# Minibinder changes against an Asgard group B12-binding domain

The target was a B12-binding domain-containing protein from the Asgard group.

Target sequence: MLIGTVGGDVHDIGKSLVISLLQGQGYEILDLGSDVPPEEFLGKAKEFDPNIIGISGLMTMSISKMQETVNLLRTENVSSRIIVGGEILSKASCEMIGADDYAKDGWEGVKKINALIKNQRIGVD

Starting binder: SREELLRELREVKEEARRRGMLSDEFVEAAIRMAEAVLENMEPEDEELAMEVFGGALAALRRRLAQ

Co-folded model of the target and the binder:
């Protein structure tokens, strides 16, 4: 899984907590850090071919940055499932952004990321 | 079990207090989330909560006790 925070250099406790919990489950997490531009998400996605991309945002202005990032990933045909995270998110903003799902807090994020991973377990038959 | 995890959470919180780590922003947030989830756990979330927190609290407690 690839994850990063859009916007300014603000500590993102929610992202850090989600990463810790998922790593404890044994998942491999690449954290891009903060203030991650769309082009860096794209570059790393092409390099590592992650199953899931997480895009975190702390402020209302983060929604437009998330949309810009998702639009670039979709235009470049990145196949990864995309989840956006932040208290400012709603179903409506998730749909506007074009992400596959959203989470308003860290526990919701862990639940939804696990659901996305389990839906991607092709060949478990 | 849930009761065992709640006991482990209390032990982790106490050890963090002894080491002066309760004021650490990440540690505080981790403890608060674990408390909220485990104390108010919905039946549909129980299996995932046990998986996520089952080993993590015990490992953190051992690390803090060293």
């Amino acid at each position: 899984m690839l994850i990063g925070t859009v916007g300014g250099d603000v500590h993102d406790i929610g992202k850090s907590l989600v990463i810790s919990l998922l790593q404890g489950q044994g998942y491999e997490i690449l954290d891009l850090g903060s203030d991650v531009p769309p082009e860096e998400f794209l570059g790393k996605a092409k390099e590592f071919d992650p199953n899931i991309i997480g895009i975190s945002g702390l402020m209302t202005m983060s929604i437009s940055k998330m949309q810009e990032t998702v639009n670039l990933l979709r235009t470049e045909n990145v196949s990864s499932r995309i989840i956006v995270g932040g208290e400012i998110l709603s179903k409506a903003s998730c749909e506007m952004i074009g992400a596959d799902d959203y989470a308003k807090d860290g526990w919701e994020g862990v639940k939804k990321i696990n659901a996305l991973i389990k839906n991607q377990r092709i060949g478990v038959d | 079990s849930r009761e065992e995890l709640l006991r482990e959470l209390r032990e982790v919180k106490e050890e963090a207090r002894r080491r002066g780590m309760l004021s650490d922003e990440f540690v505080e947030a981790a403890i608060r989330m674990a408390e909220a989830v485990l104390e108010n756990m919905e039946p549909e979330d129980e299996e995932l909560a046990m998986e996520v927190f089952g080993g993590a609290l015990a490992a953190l407690r051992r690390r803090l006790a060293q």

All structures came from modelling, and every effect on binding was predicted from those structures, not measured.

## 1. M33W + A49L + E51L

The binder's Met33, on helix 2, lay against target Leu17, Leu21, Gly106 and Trp107. On helix 3, Ala49 touched target Trp107 and Glu51 hydrogen-bonded to target Gln25. On this prediction, the three changes would make binding much weaker, so the start remained the running best. No reliable complex emerged. Two larger side chains may have crowded the target's tryptophan.

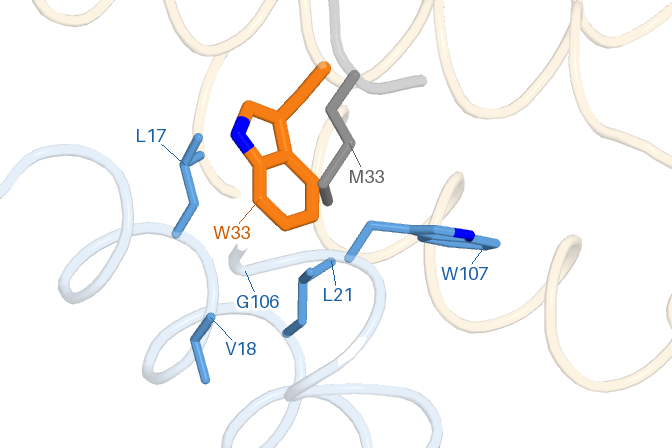
M33W near target Leu17, Leu21, Gly106 and Trp107, with the old side chain gray, the new one orange and target residues blue. Each close-up shows one of several predicted models, with close polar atoms joined by dashes; the text goes by what most predictions agree on, which may be fewer bonds.

## 2. E25L + L48M

The binder's Glu25 (helix 2) touched target Ile13, while Leu48 (helix 3) rested on target Trp107, Lys111 and Asn114. This candidate was predicted to bind more weakly than the running best and was dropped. Its placement was uncertain, but methionine may have filled the space less snugly than leucine.

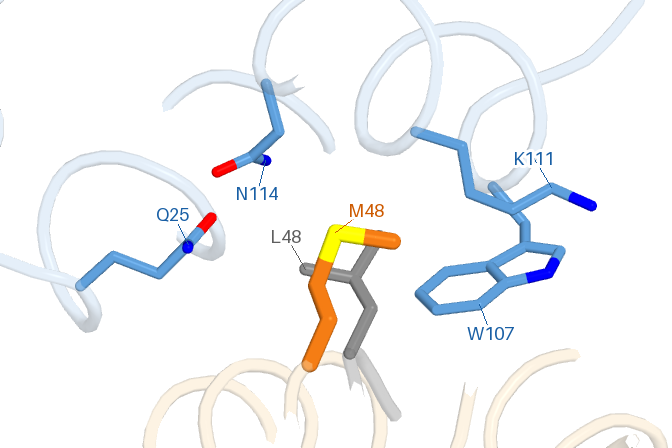
L48M near target Trp107, Lys111 and Asn114.

## 3. A29E + M41P + V52T

Binder Ala29 (helix 2) grazed target Ile13 and Leu17, loop residue Met41 made no lasting contact, and Val52 (helix 3) met target Leu21, Gln25 and Trp107. For predicted binding, this was neither a gain nor a loss, and it was not kept.

Glu29 settled against target Ile13 and Leu17, and Pro41 stayed clear. Thr52, similar in shape to valine, kept the hydrophobic contacts and hydrogen-bonded to target Gln25. Binder Glu51 lost its bond to that glutamine and Met33 lost target Leu21, perhaps cancelling the gains.

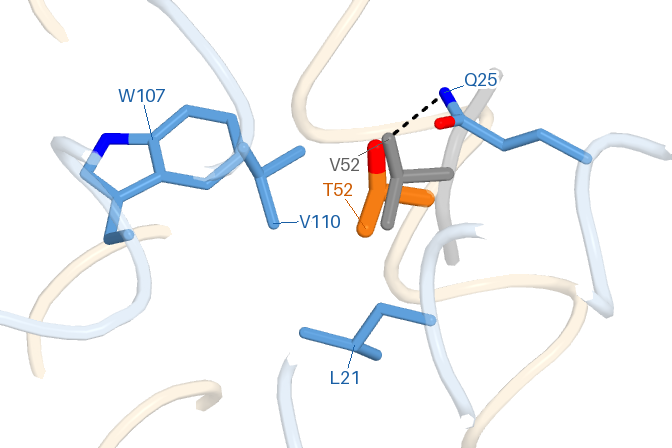
V52T near target Leu21, Gln25 and Trp107.

## 4. E25Q + E51W

These changes replaced the binder glutamates that touched target Ile13 and hydrogen-bonded to target Gln25. In silico, affinity was on par with the running best, which stayed in place.

Gln25 of the binder still touched target Ile13, and Trp51 covered target Leu21, Gly24 and Gln25. Binder Val52 lost target Leu21 and Gln25, Phe26 traded target Ser16 for Ile13, and Asp45 gained target Trp107. The bulky ring seemed mainly to redistribute the packing.

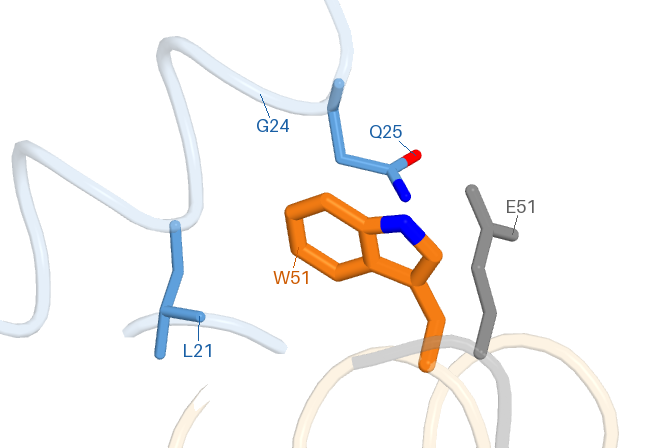
E51W near target Leu21, Gly24 and Gln25, with the old binder overlaid on the new pose.

## 5. M33D + E51K

Binder Met33 sat among target Leu17, Leu21, Gly106 and Trp107, and Glu51 bonded to target Gln25. The candidate was predicted to perform worse than the running best and was discarded. No dependable pose formed. Burying aspartate's charge in a hydrophobic patch was a plausible cost, although the lysine may have contributed.

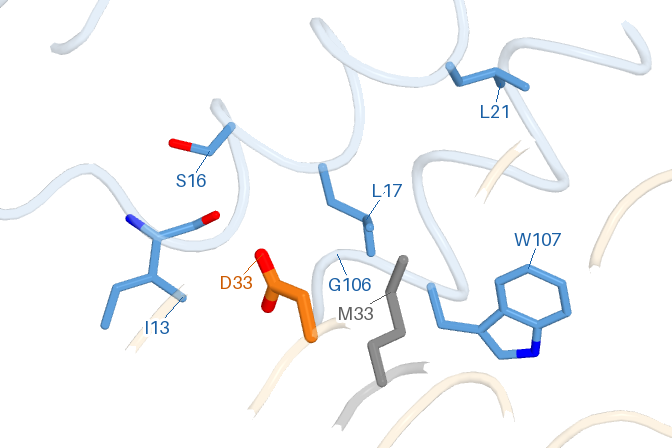
M33D near target Leu17, Leu21, Gly106 and Trp107.

## 6. L48A + E51S

Both changes shortened helix 3 side chains: the leucine on target Trp107, Lys111 and Asn114, and the glutamate bonded to target Gln25. The pair was predicted to be highly detrimental to binding and was rejected. The binder had no clear placement, possibly because the smaller residues could not reach those partners.

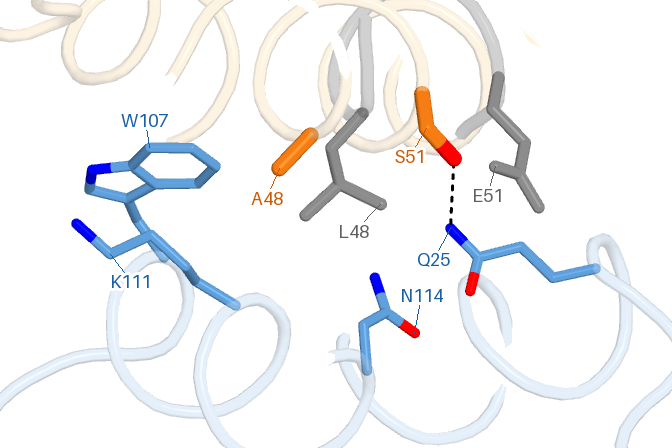
L48A + E51S near target Gln25, Trp107, Lys111 and Asn114.

## 7. A29I + L48Y

Binder Ala29 only brushed target Ile13 and Leu17, whereas Leu48 lay firmly on target Trp107, Lys111 and Asn114. On this prediction, enlarging both would weaken binding, so neither was kept. The pose was unreliable. Tyrosine's rigid ring may not have fitted the leucine's space.

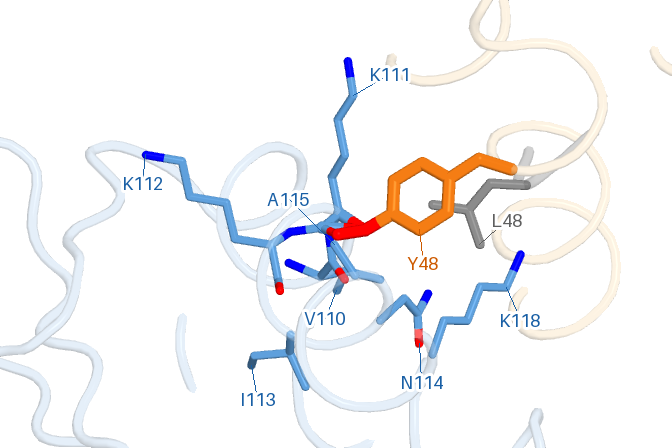
L48Y near target Val110, Lys111, Asn114 and Lys118.

## 8. E3P + A59M

Neither binder Glu3 (helix 1) nor Ala59 (helix 3) had a steady target contact. This candidate was predicted to bind more strongly and became the running best.

Pro3 remained off the interface, but Met59 reached target Gln23 and Gly24. Glycine leaves the helix surface open, and a long, flexible side chain could lie across it. That contact was the likelier source of the gain, though the changes were not tested separately.

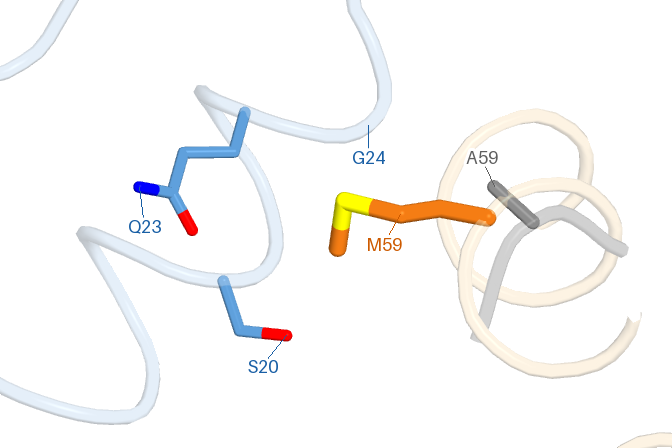
A59M near target Ser20, Gln23 and Gly24, with the old binder overlaid on the new pose.

## 9. A30R + F53L

Binder Ala30 (helix 2) skimmed target Leu17, and Phe53 (helix 3) pressed on target Leu21 and Trp107. For predicted binding, this was a large step backward, and it was dropped. No convincing complex formed. Leucine may have left a gap where the ring had been, or arginine may have crowded the hydrophobic face.

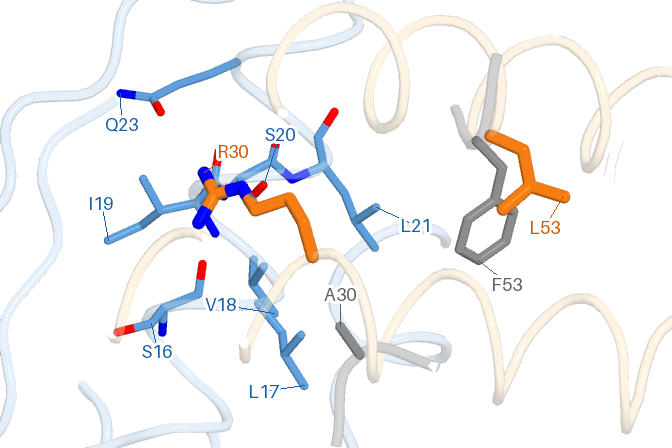
A30R + F53L near target Leu17, Ser20 and Leu21, with the variant overlaid on the earlier pose.

## 10. E25Y + M59T

Binder Glu25 touched target Ile13, and the recently added Met59 lay on target Gln23 and Gly24. In silico, affinity declined relative to the running best, which was retained. Tyr25 kept the existing contact, while Thr59 had no steady partner. Threonine was probably too short to cross the gap.

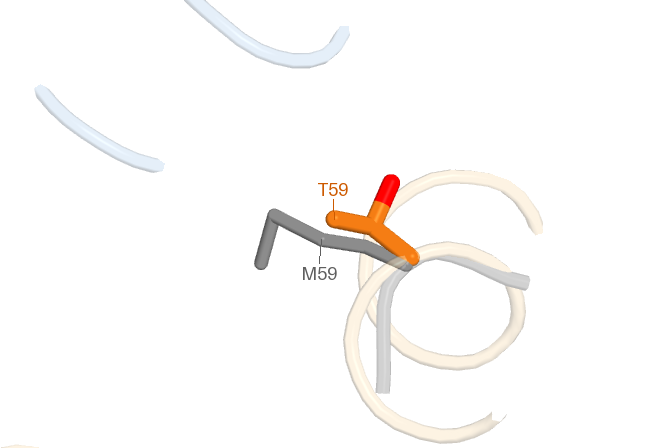
M59T, with the old binder overlaid on the new pose and no target residue close enough to draw.

## 11. A29M + A49L

The binder's Ala29 lightly touched target Ile13 and Leu17, and Ala49 sat against target Trp107. The candidate was predicted to perform far worse than the running best and was set aside. Its pose was uncertain. Position 29 had accepted the larger glutamate, whereas A49L also appeared in candidate 1, hinting at little room beside the target's tryptophan.

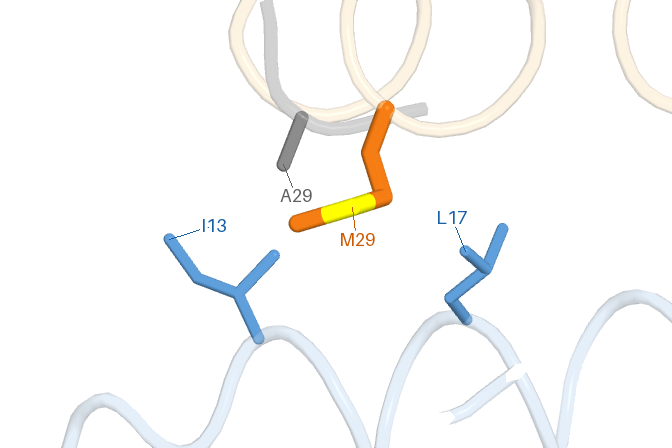
A29M near target Ile13 and Leu17.

## 12. D45N + L48I + E51Q

On helix 3, Asp45 formed a salt bridge with target Lys111, Leu48 contacted target Trp107, Lys111 and Asn114, and Glu51 bonded to target Gln25. These conservative changes were predicted to be strongly detrimental and were not kept. No trustworthy pose emerged. Asparagine lacks the charge for a salt bridge, and isoleucine branches closer to the backbone than leucine, so either could have loosened the fit.

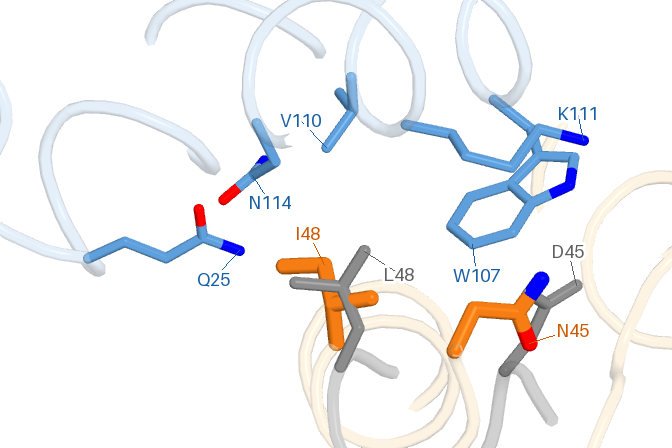
L48I + D45N near target Trp107, Lys111 and Asn114.

## 13. M33V + M59L

Binder Met33 spanned target Leu17, Leu21, Gly106 and Trp107, and Met59 covered target Gln23 and Gly24. On this prediction, replacing both would make binding much weaker, so the methionines stayed.

Val33 kept only target Leu17, and Leu59 just brushed target Gly24. Both replacements were hydrophobic, suggesting that methionine's reach mattered as well.

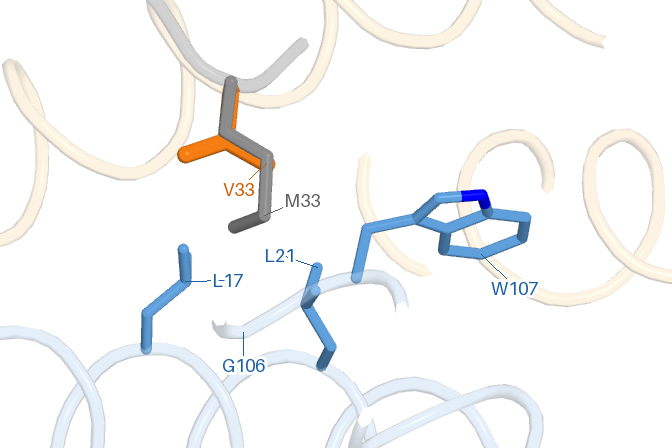
M33V near target Leu17, Leu21, Gly106 and Trp107.

## 14. V12A + E35R + R63Q

Binder Val12 (helix 1) and Glu35 (helix 2) had no lasting target contact, and Arg63 (helix 3) grazed target Gln23. This candidate was predicted to bind more strongly, and all three changes entered the running best. None of the new residues touched the target steadily, so contacts did not explain the gain.

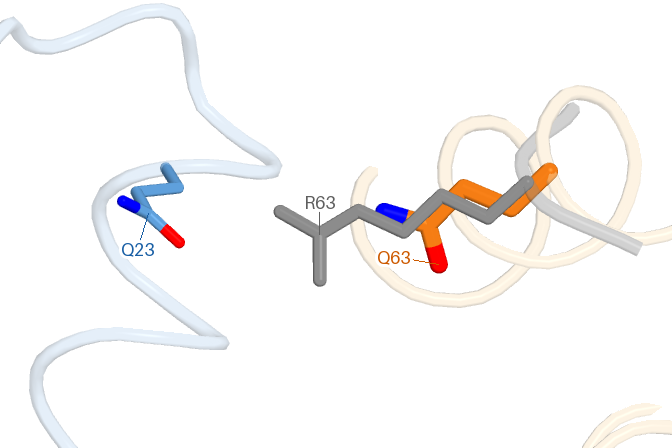
R63Q near target Gln23.

## 15. R2K + A56L

Binder Arg2 (helix 1) was off the interface, and Ala56 (helix 3) lightly touched target Leu21 and Gly24. For predicted binding, the pair was a step backward and was discarded.

Lys2 made no steady contact, while Leu56 lay against target Ser20 and Leu21. The added packing brought no net benefit, perhaps because the bulk strained a close approach between helices.

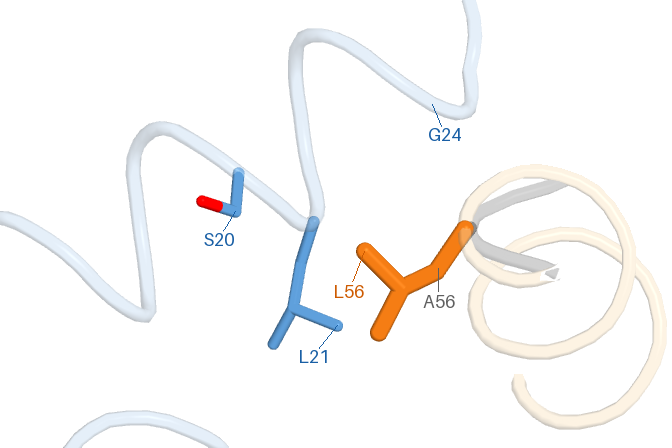
A56L near target Ser20, Leu21 and Gly24.

## 16. G55E + A56G

On binder helix 3, Gly55 skimmed target Gly24, and Ala56 skimmed target Leu21 and Gly24. In silico, affinity fell far below the running best, which was kept. No reliable pose was found. Glutamate may have lacked room opposite the target helix, and glycine at 56 may have destabilized the binder's own helix.

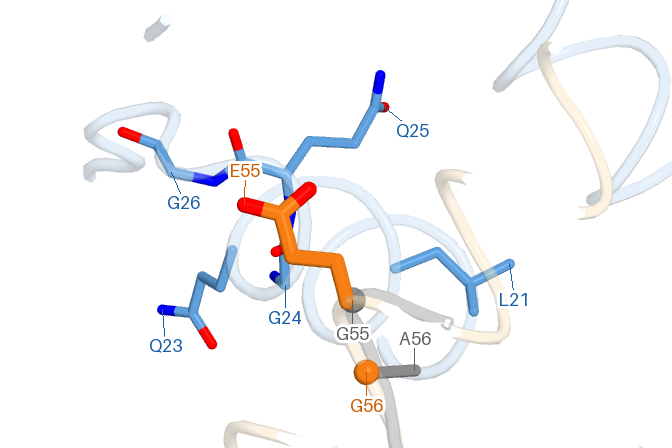
G55E + A56G near target Leu21, Gly24 and Gln25, with the variant overlaid on the earlier pose.

## 17. K13Y + A36R

Neither binder Lys13 (helix 1) nor Ala36 (helix 2) contacted the target steadily. The candidate was predicted to perform far better and became the running best.

Arg36 formed a salt bridge with Asp105, in a target loop, and Tyr13 lightly touched target Leu21. A charge pair beside the hydrophobic patch was a plausible explanation, but its share could not be separated from the tyrosine's.

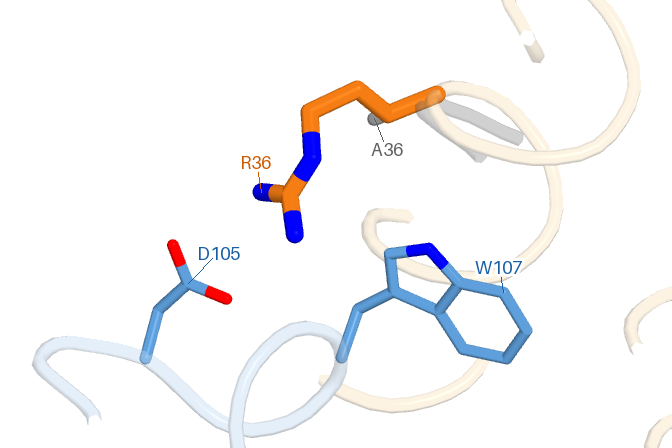
A36R near target Asp105 and Trp107.

## 18. Y13F + L48K

Binder Tyr13 grazed target Leu21, and Leu48 rested on target Trp107, Lys111 and Asn114. The pair was predicted to be highly detrimental and was rejected. The placement was uncertain. Lysine at 48 may have been repelled by target Lys111, and the effect of losing tyrosine's hydroxyl remained unknown.

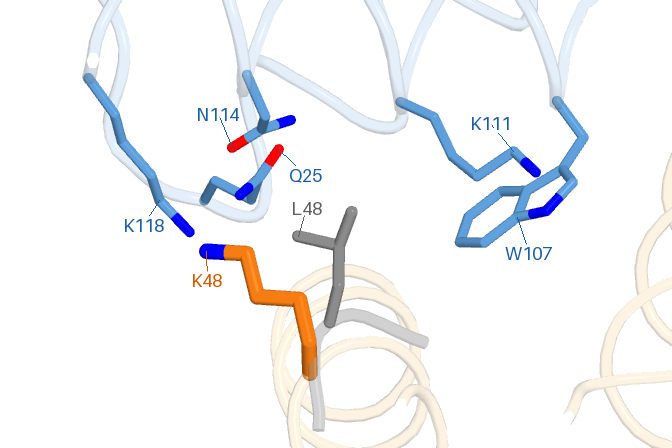
L48K near target Trp107, Lys111 and Asn114, with the variant overlaid on the earlier pose.

## 19. E25A + F26D + E51D

On binder helix 2, Glu25 touched target Ile13 and Phe26 lay on target Ser16 and Leu17, while Glu51 on helix 3 bonded to target Gln25. On this prediction, the changes would weaken binding, and they were dropped.

Ala25 only brushed target Ile13, Asp26 hydrogen-bonded to target His11, and Asp51 kept the bond to target Gln25. The new polar contact probably could not repay the lost packing.

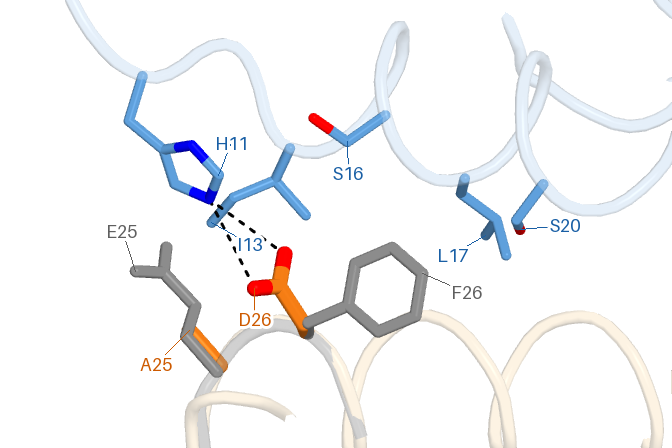
F26D + E25A near target His11, Ile13, Ser16 and Leu17.

## The resulting design

Candidate 17 was the best overall, carrying E3P + V12A + K13Y + E35R + A36R + A59M + R63Q. It was predicted to bind far better than the start, with a confidently modelled interface.

Final binder: SRPELLRELREAYEEARRRGMLSDEFVEAAIRMARRVLENMEPEDEELAMEVFGGALAMLRRQLAQ

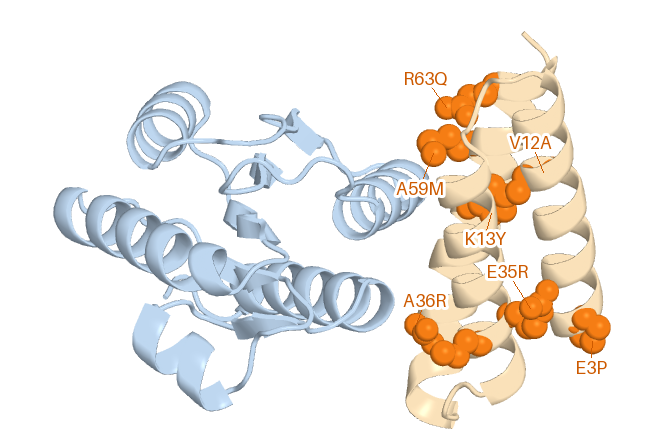
The final complex, with the target pale blue, the binder pale orange and changed side chains as orange spheres.

## What the predictions favored

The predictions favored a closely fitted hydrophobic face over target Leu17, Leu21 and Trp107, supplied by binder Phe26, Met33, Val37, Leu48, Ala49, Val52 and Phe53. Around it, they favored opposite charges, with binder Arg36 facing target Asp105 and Asp45 facing target Lys111, and a long, flexible Met59 reaching target Ser20, Gln23 and Gly24.

Binder Glu25 on target Ile13 and Glu51 on target Gln25 appeared more adaptable, as did position 52, which accepted threonine. The predictions disfavored charge at binder positions 26 and 33, extra bulk at 49, 55 and 56, and every replacement tried for Met33, Leu48 or Met59. All changes were tested in combination, so these preferences were inferences.